User: The target is an anti-sigma factor antagonist from a Chloroflexota bacterium.

Target sequence: MSHSAFSDPHRIQYFEVIGRVDGTNTVSLFETLDKAIANGFTQLILDLNGVVYINSAGLRELVMIFKRVQQKGGMLHIANPSDYVKTVLELVGLDTLFEIHTNFSLDLLNLSRDNGSILHPQICYLS

Starting minibinder: SKKREKYLEYIIELRFAILSLLESPFDEDDMVEKALDYFDFLDDDDAEKIVDFIIEAKKDDSDDDDIVAALKKVIKKFEDIVSDKIEEYLKEED

Modelled complex:
């Protein structure tokens, strides 16, 4: 059986994050993802491919999201972090909380599901 | 166990505090006060040692580019200071 967390598309929300994850954004990443959790999405995929910088405030935002989704029995998946971001996550120990995916492709995930359901990215532009 | 899980989360929060202090503009008095708040299971001497290591890491200047190296150094020193207290804390559950 493939990764069971991704078997139900009605529980998956995929976000592509572009910019800096530093807590100063005009659109709160936490509020955006918390709305997804309230709508029943318990497998949150946060693709950091477009993120080259993260600081402690940004990391705290990720922890807040993780705690909220964990309360619903779900998981926060961090996809495609840069070497820098991945190293910082590991040094703080957040790799023990999140699932980290270094070669994630939304297109491949969509192809692996037989039901014709296609996940589309929601893009979070962070200033 | 639930106590160990809560303690591991607490250690992660303390590592957040270290990173936050490494990133912030330097104000030694403020750093000591924040360290005492974050490291509430430590006495003042241990908190001051951690602050001294953070100050040393910032002065090593390295360039701002080397936040990862500074974080590694301070985490290692922090864990050296707290290792026995962690073991004592965990034994109190048993």
């Amino acid at each position: 059986m493939s990764h069971s967390a991704f078997s139900d598309p009605h529980r998956i929300q995929y976000f592509e994050v572009i910019g800096r994850v530093d807590g100063t954004n005009t659109v709160s990443l936490f509020e955006t993802l918390d709305k997804a959790i309230a709508n029943g999405f318990t497998q949150l995929i946060l693709d950091l491919n477009g993120v080259v910088y993260i600081n402690s405030a940004g990391l705290r935002e990720l922890v807040m999201i993780f705690k909220r989704v964990q309360q619903k029995g779900g998981m926060l998946h961090i996809a495609n972090p840069s070497d820098y971001v991945k190293t910082v996550l590991e040094l703080v120990g957040l790799d023990t909380l999140f699932e980290i995916h270094t070669n994630f492709s939304l297109d491949l995930l969509n192809l692996s599901r037989d039901n014709g359901s296609i996940l589309h990215p929601q893009i979070c532009y962070l200033s | 166990s639930k106590k160990r899980e809560k303690y591991l989360e607490y250690i992660i929060e303390l590592r957040f505090a270290i990173l936050s202090l490494l990133e912030s503009p330097f104000d030694e008095d403020d750093m000591v006060e924040k360290a005492l708040d974050y490291f509430d299971f430590l006495d003042d001497d241990d908190a001051e040692k951690i602050v001294d290591f953070i100050i040393e890491a910032k002065k090593d200047d390295s360039d701002d580019d080397d936040i990862v190296a500074a974080l590694k150094k301070v985490i290692k020193k922090f864990e050296d200071i707290v290792s026995d207290k962690i073991e004592e804390y965990l034994k109190e559950e048993d």

Model: Every structure and outcome here is computed, and none is measured.

User: The first trial mutates the binder with R15→K + S20→D + V68→L. What happens?

Model: The combination is predicted to be tolerated, with little change, so the start remains the baseline. On binder helix 1, K15 still touches target V92 but loses arginine's hydrogen bond to the target L91 backbone, while D20 gains a hydrogen bond to target S56 and a salt bridge with R60. On helix 4, L68 keeps contact with target Y84 and T87, but I75 leaves L91. Gains and losses may cancel.

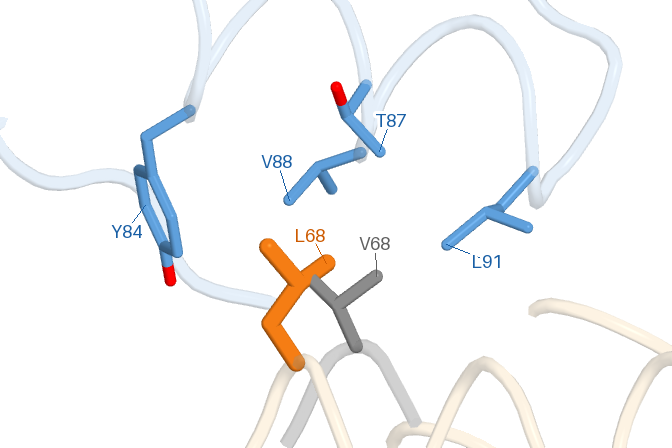
V68→L near target Y84, T87 and L91, with the old side chain gray, the new one orange and target residues blue. The close-ups each come from a single predicted structure, whose polar contacts are dashed; some don't hold up in repeat predictions, and the text doesn't count them.

User: What about L71→I + I75→V?

Model: Predicted affinity falls sharply, and the baseline stays. Both original helix 4 residues rest against target L91. The variant cannot be placed reliably, so its contacts offer no explanation, and neither mutation can be blamed alone.

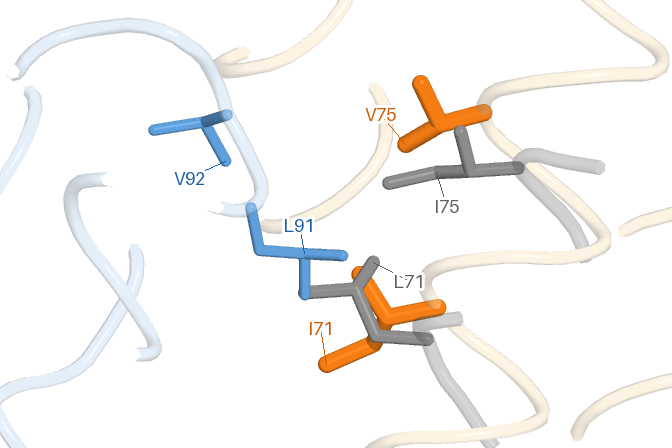
L71→I + I75→V beside target L91 and V92.

User: And E23→Y?

Model: This is predicted to be severely damaging and is dropped. Binder E23, on helix 1, lies against target N55 and hydrogen-bonds to both the backbone and side chain of S56. A bulky ring probably cannot reproduce the carboxylate's bonds.

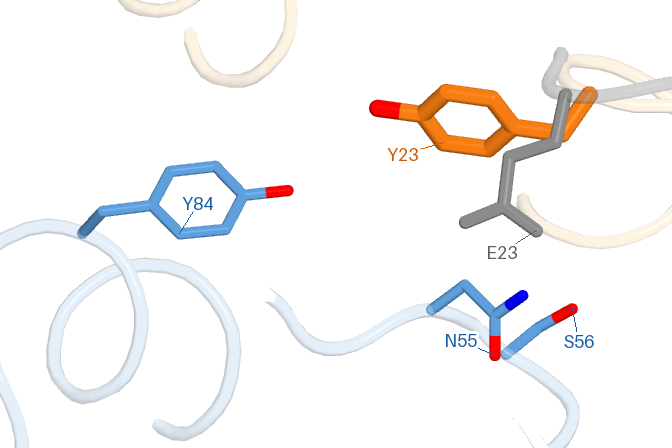
E23→Y overlaid on the baseline pose, near target N55 and S56.

User: How does F16→Y + E23→K fare?

Model: It is far less likely to bind, by the model, and is discarded. Binder F16 sits among target L59, R60, V63, V92 and L94. Tyrosine adds a hydroxyl there, but losing E23's hydrogen bonds could account for the result by itself.

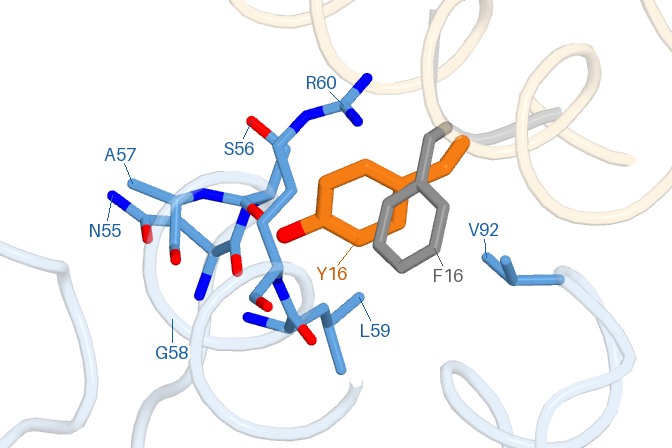
F16→Y overlaid on the baseline pose, near target S56, L59, R60 and V92.

User: What does E13→D + E23→L do?

Model: The variant is expected to be a much weaker binder, so the baseline holds. Binder E13 only grazes target K67. The likelier cause is L23, whose side chain cannot hydrogen-bond to target S56.

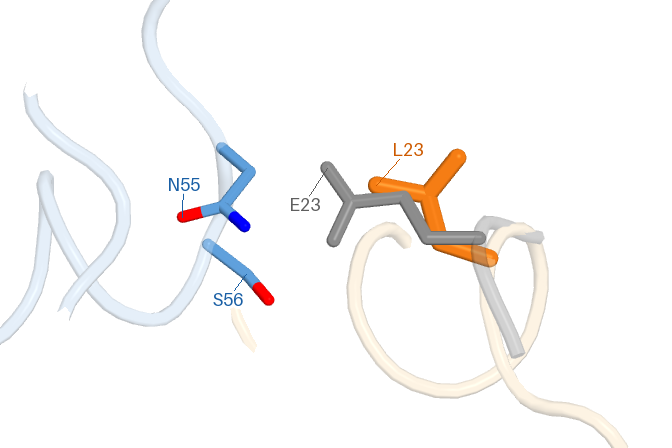
E23→L overlaid on the baseline pose, beside target N55 and S56.

User: And R15→L + E23→L + I75→W?

Model: This is far inferior by the score and is not kept. It removes the side chains that bond to target L91 and S56, and puts a large ring where binder I75 meets L91. No dependable complex emerges to separate these effects.

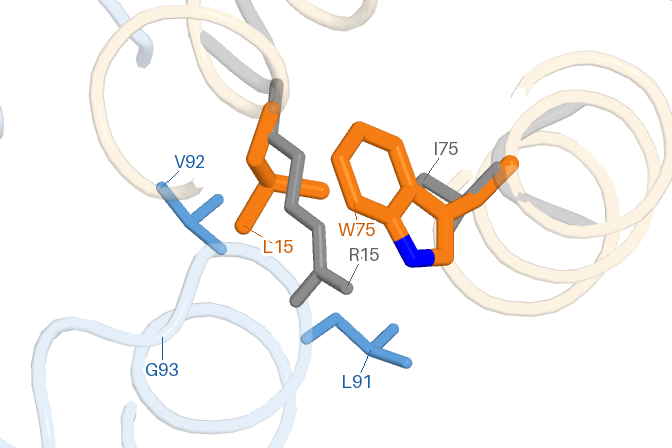
R15→L + I75→W overlaid on the baseline pose, near target L91, V92 and G93.

User: What about R15→V alone?

Model: Predicted affinity drops steeply, leaving the baseline unchanged. Binder R15 lies against target V92 and bonds to the L91 backbone. Lysine was tolerated in the first combination without that bond, so length or positive charge may be what valine lacks.

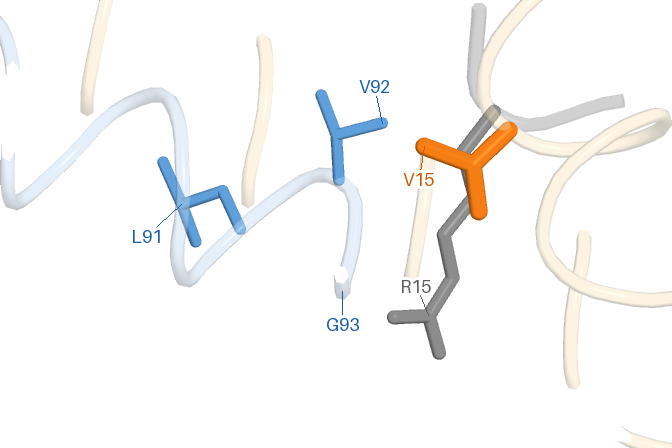
R15→V overlaid on the baseline pose, near target L91, V92 and G93.

User: What comes of F16→H?

Model: It is predicted to be advantageous and becomes the baseline. Binder H16 keeps target L59, R60 and V92, gives up V63 and L94, and now touches S56, hydrogen-bonding to its backbone. A smaller side chain may fit better toward S56, with the bond possibly helping.

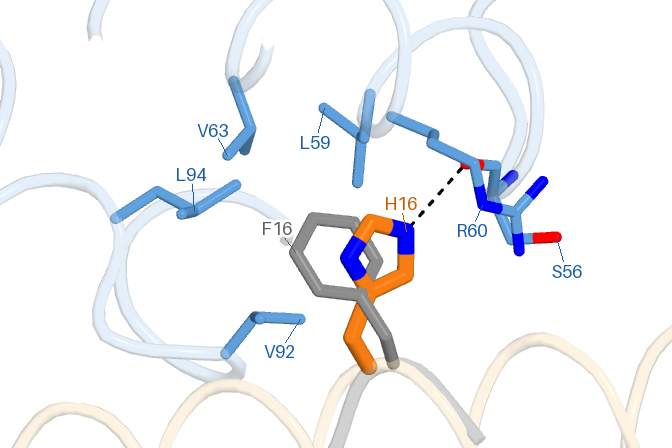
F16→H among target S56, L59, R60, V63, V92 and L94.

User: And I12→M?

Model: The design is expected to be a weaker binder, so I12 stays. This helix 1 residue covers target G93, L94 and L97, and methionine adds V92. The extra contact doesn't explain the decline; perhaps a compact, branched side chain suits this patch better than a long, flexible one.

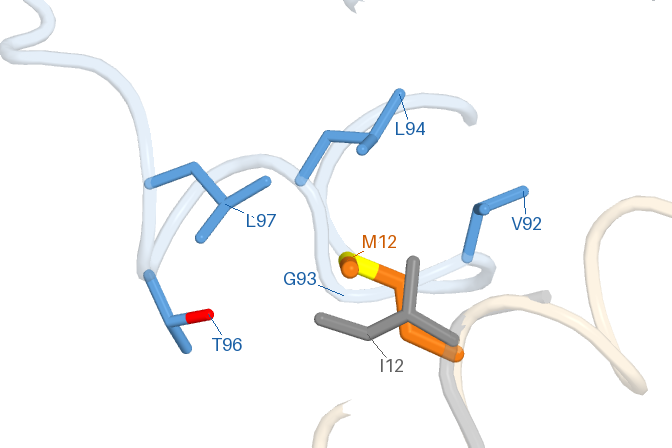
I12→M against target V92, G93, L94 and L97.

User: How about I67→M + L71→E?

Model: The pair is predicted to be highly damaging and is set aside. Binder I67 touches target Y84, and binder L71 touches target L91. A charge beside that leucine could be costly, though methionine may share the blame.

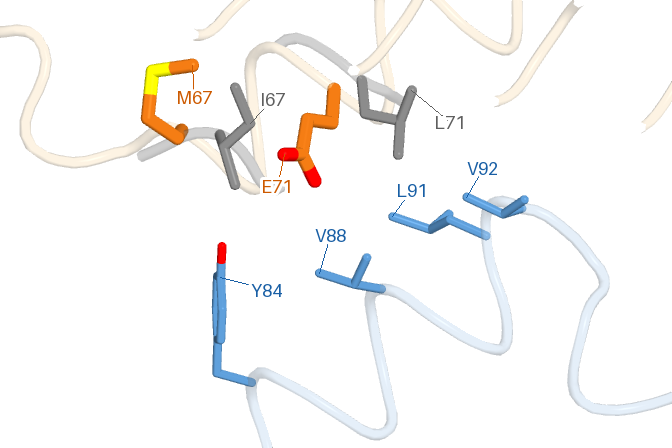
I67→M + L71→E overlaid on the baseline pose, near target Y84, V88 and L91.

User: What happens with R15→K + E23→K?

Model: Binding is much less likely, by the model, and the baseline stands. Since K15 was tolerated earlier, suspicion falls on K23, which reverses the charge and cannot accept hydrogen bonds from target S56.

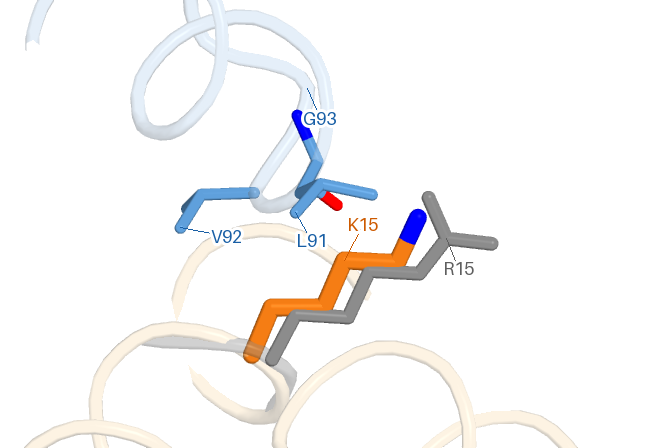
R15→K overlaid on the baseline pose, near target L91, V92 and G93.

User: And E13→R + E23→D + V68→Q?

Model: Predicted affinity falls a long way, so none is kept. Binder E13 has no stable contact in this baseline. D23 keeps the charge but may be too short to reach target S56, while Q68 brings a polar group to target Y84 and T87. Their effects cannot be separated.

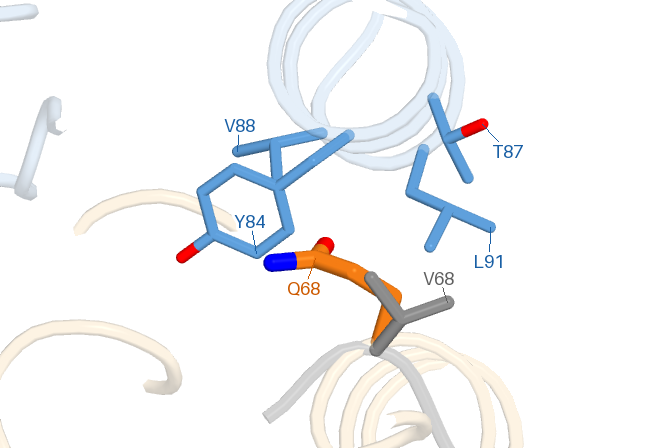
V68→Q overlaid on the baseline pose, near target Y84, T87 and L91.

User: What does E9→L + I12→V give?

Model: It is superior by the score, and both mutations enter the baseline. On helix 1, E9 had no lasting contact, whereas L9 meets target K67 and L97. V12 retains target G93, L94 and L97 and adds V92, which binder H16 releases. Binder L8 also reaches target T96, and binder E13 forms a salt bridge with target K67. Broader nonpolar coverage plausibly helps, though the credit belongs to the pair.

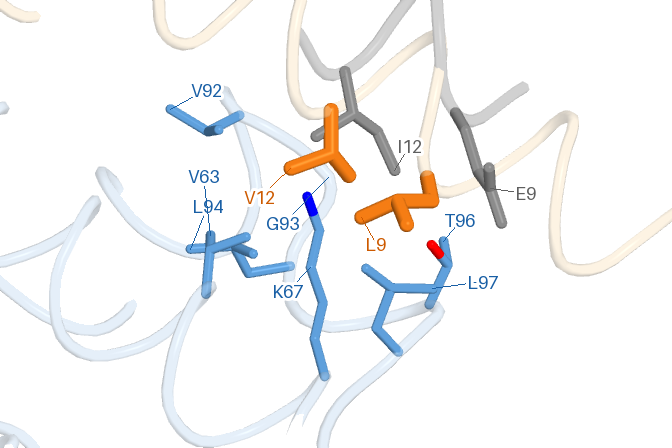
E9→L + I12→V near target K67, V92, G93, L94 and L97.

User: What about K6→Q + S20→D?

Model: This is inferior by the score, and the baseline is retained. Binder position 6 makes no persistent contact either way. D20 hydrogen-bonds to target S56, without the earlier salt bridge to R60, and binder E23 loses its packing against S56. The two acids may compete, but Q6 could also contribute.

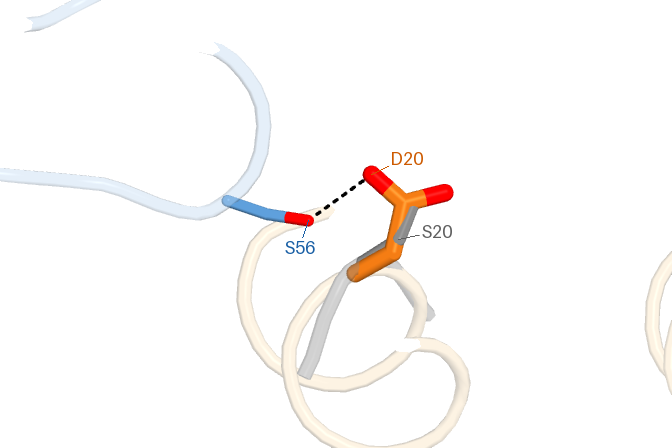
S20→D beside target S56.

User: And H16→I + L71→Q + I75→V?

Model: Predicted affinity rises, making this the baseline. Binder I16 loses histidine's hydrogen bond but keeps target S56, L59 and R60 and regains V92, so that bond seems dispensable. Q71 only brushes target V88 and L91, while V75 settles against L91, which I75 had come to touch only lightly. Binder L9, V12 and L19 lose target L97, V92 and S56, respectively. Nonpolar fit at position 16 may help, but no mutation is isolated. V75 also appeared in the second trial, so its effect may depend on its partners.

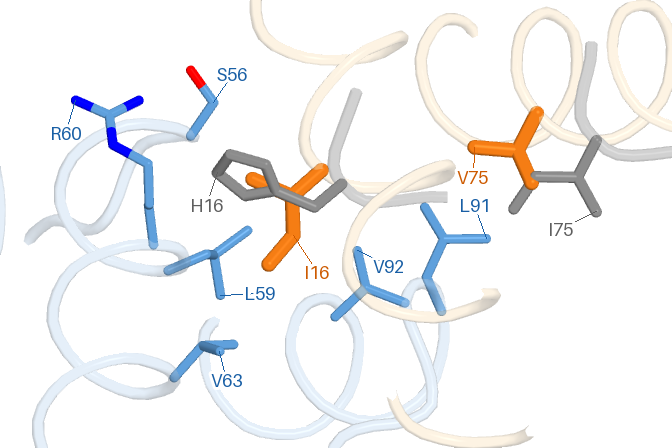
H16→I + I75→V near target S56, L59, R60, L91 and V92.

User: How does S20→D + D40→P do?

Model: It is predicted to be tolerated, with no clear gain, so the baseline stays. Binder S20 scarcely meets target S56; D20 hydrogen-bonds to it and forms a salt bridge with R60. Loop position 40 has no stable target contact before or after. Binder V12 regains target V92, while L8 loses T96. Again, added polar contacts bring no net benefit.

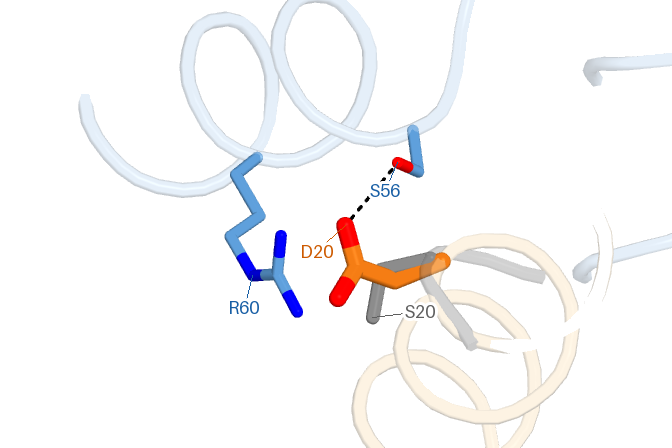
S20→D beside target S56 and R60.

User: Which design is best overall?

Model: The best carries E9→L + I12→V + F16→I + L71→Q + I75→V. It is expected to be a much stronger binder than the start, and its interface is predicted with confidence.

Final sequence: SKKREKYLLYIVELRIAILSLLESPFDEDDMVEKALDYFDFLDDDDAEKIVDFIIEAKKDDSDDDDIVAAQKKVVKKFEDIVSDKIEEYLKEED

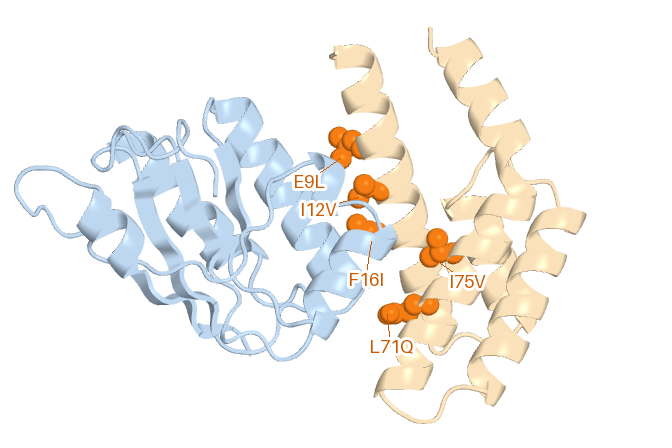
The final complex, with the target pale blue, the binder pale orange and side chains that differ from the start as orange spheres.

User: What does this target want from a binder?

Model: The predictions favor polar anchors around a compact nonpolar center on binder helix 1. Glutamate at 23 bonds to target S56, and every variant replacing it fares badly. Position 15 appears to need a long, basic side chain, with arginine finally bonding to the target V92 backbone.

Between them, position 16 favors something smaller than phenylalanine, such as histidine or isoleucine, against target S56, L59 and R60. Position 12 suits a branched residue over target G93, L94 and L97, with valine favored alongside leucine at 9. At the edge, binder E5, L8 and E13 meet target Q70, T96 and K67, respectively. On helix 4, binder V68 covers target Y84, while K72 and V75 cover L91.

The predictions argue against replacing E23, valine at 15 and methionine at 12, and show no benefit from combinations with aspartate at 20. Isoleucine and glutamate at 71 warrant caution, though both were tested only with other mutations.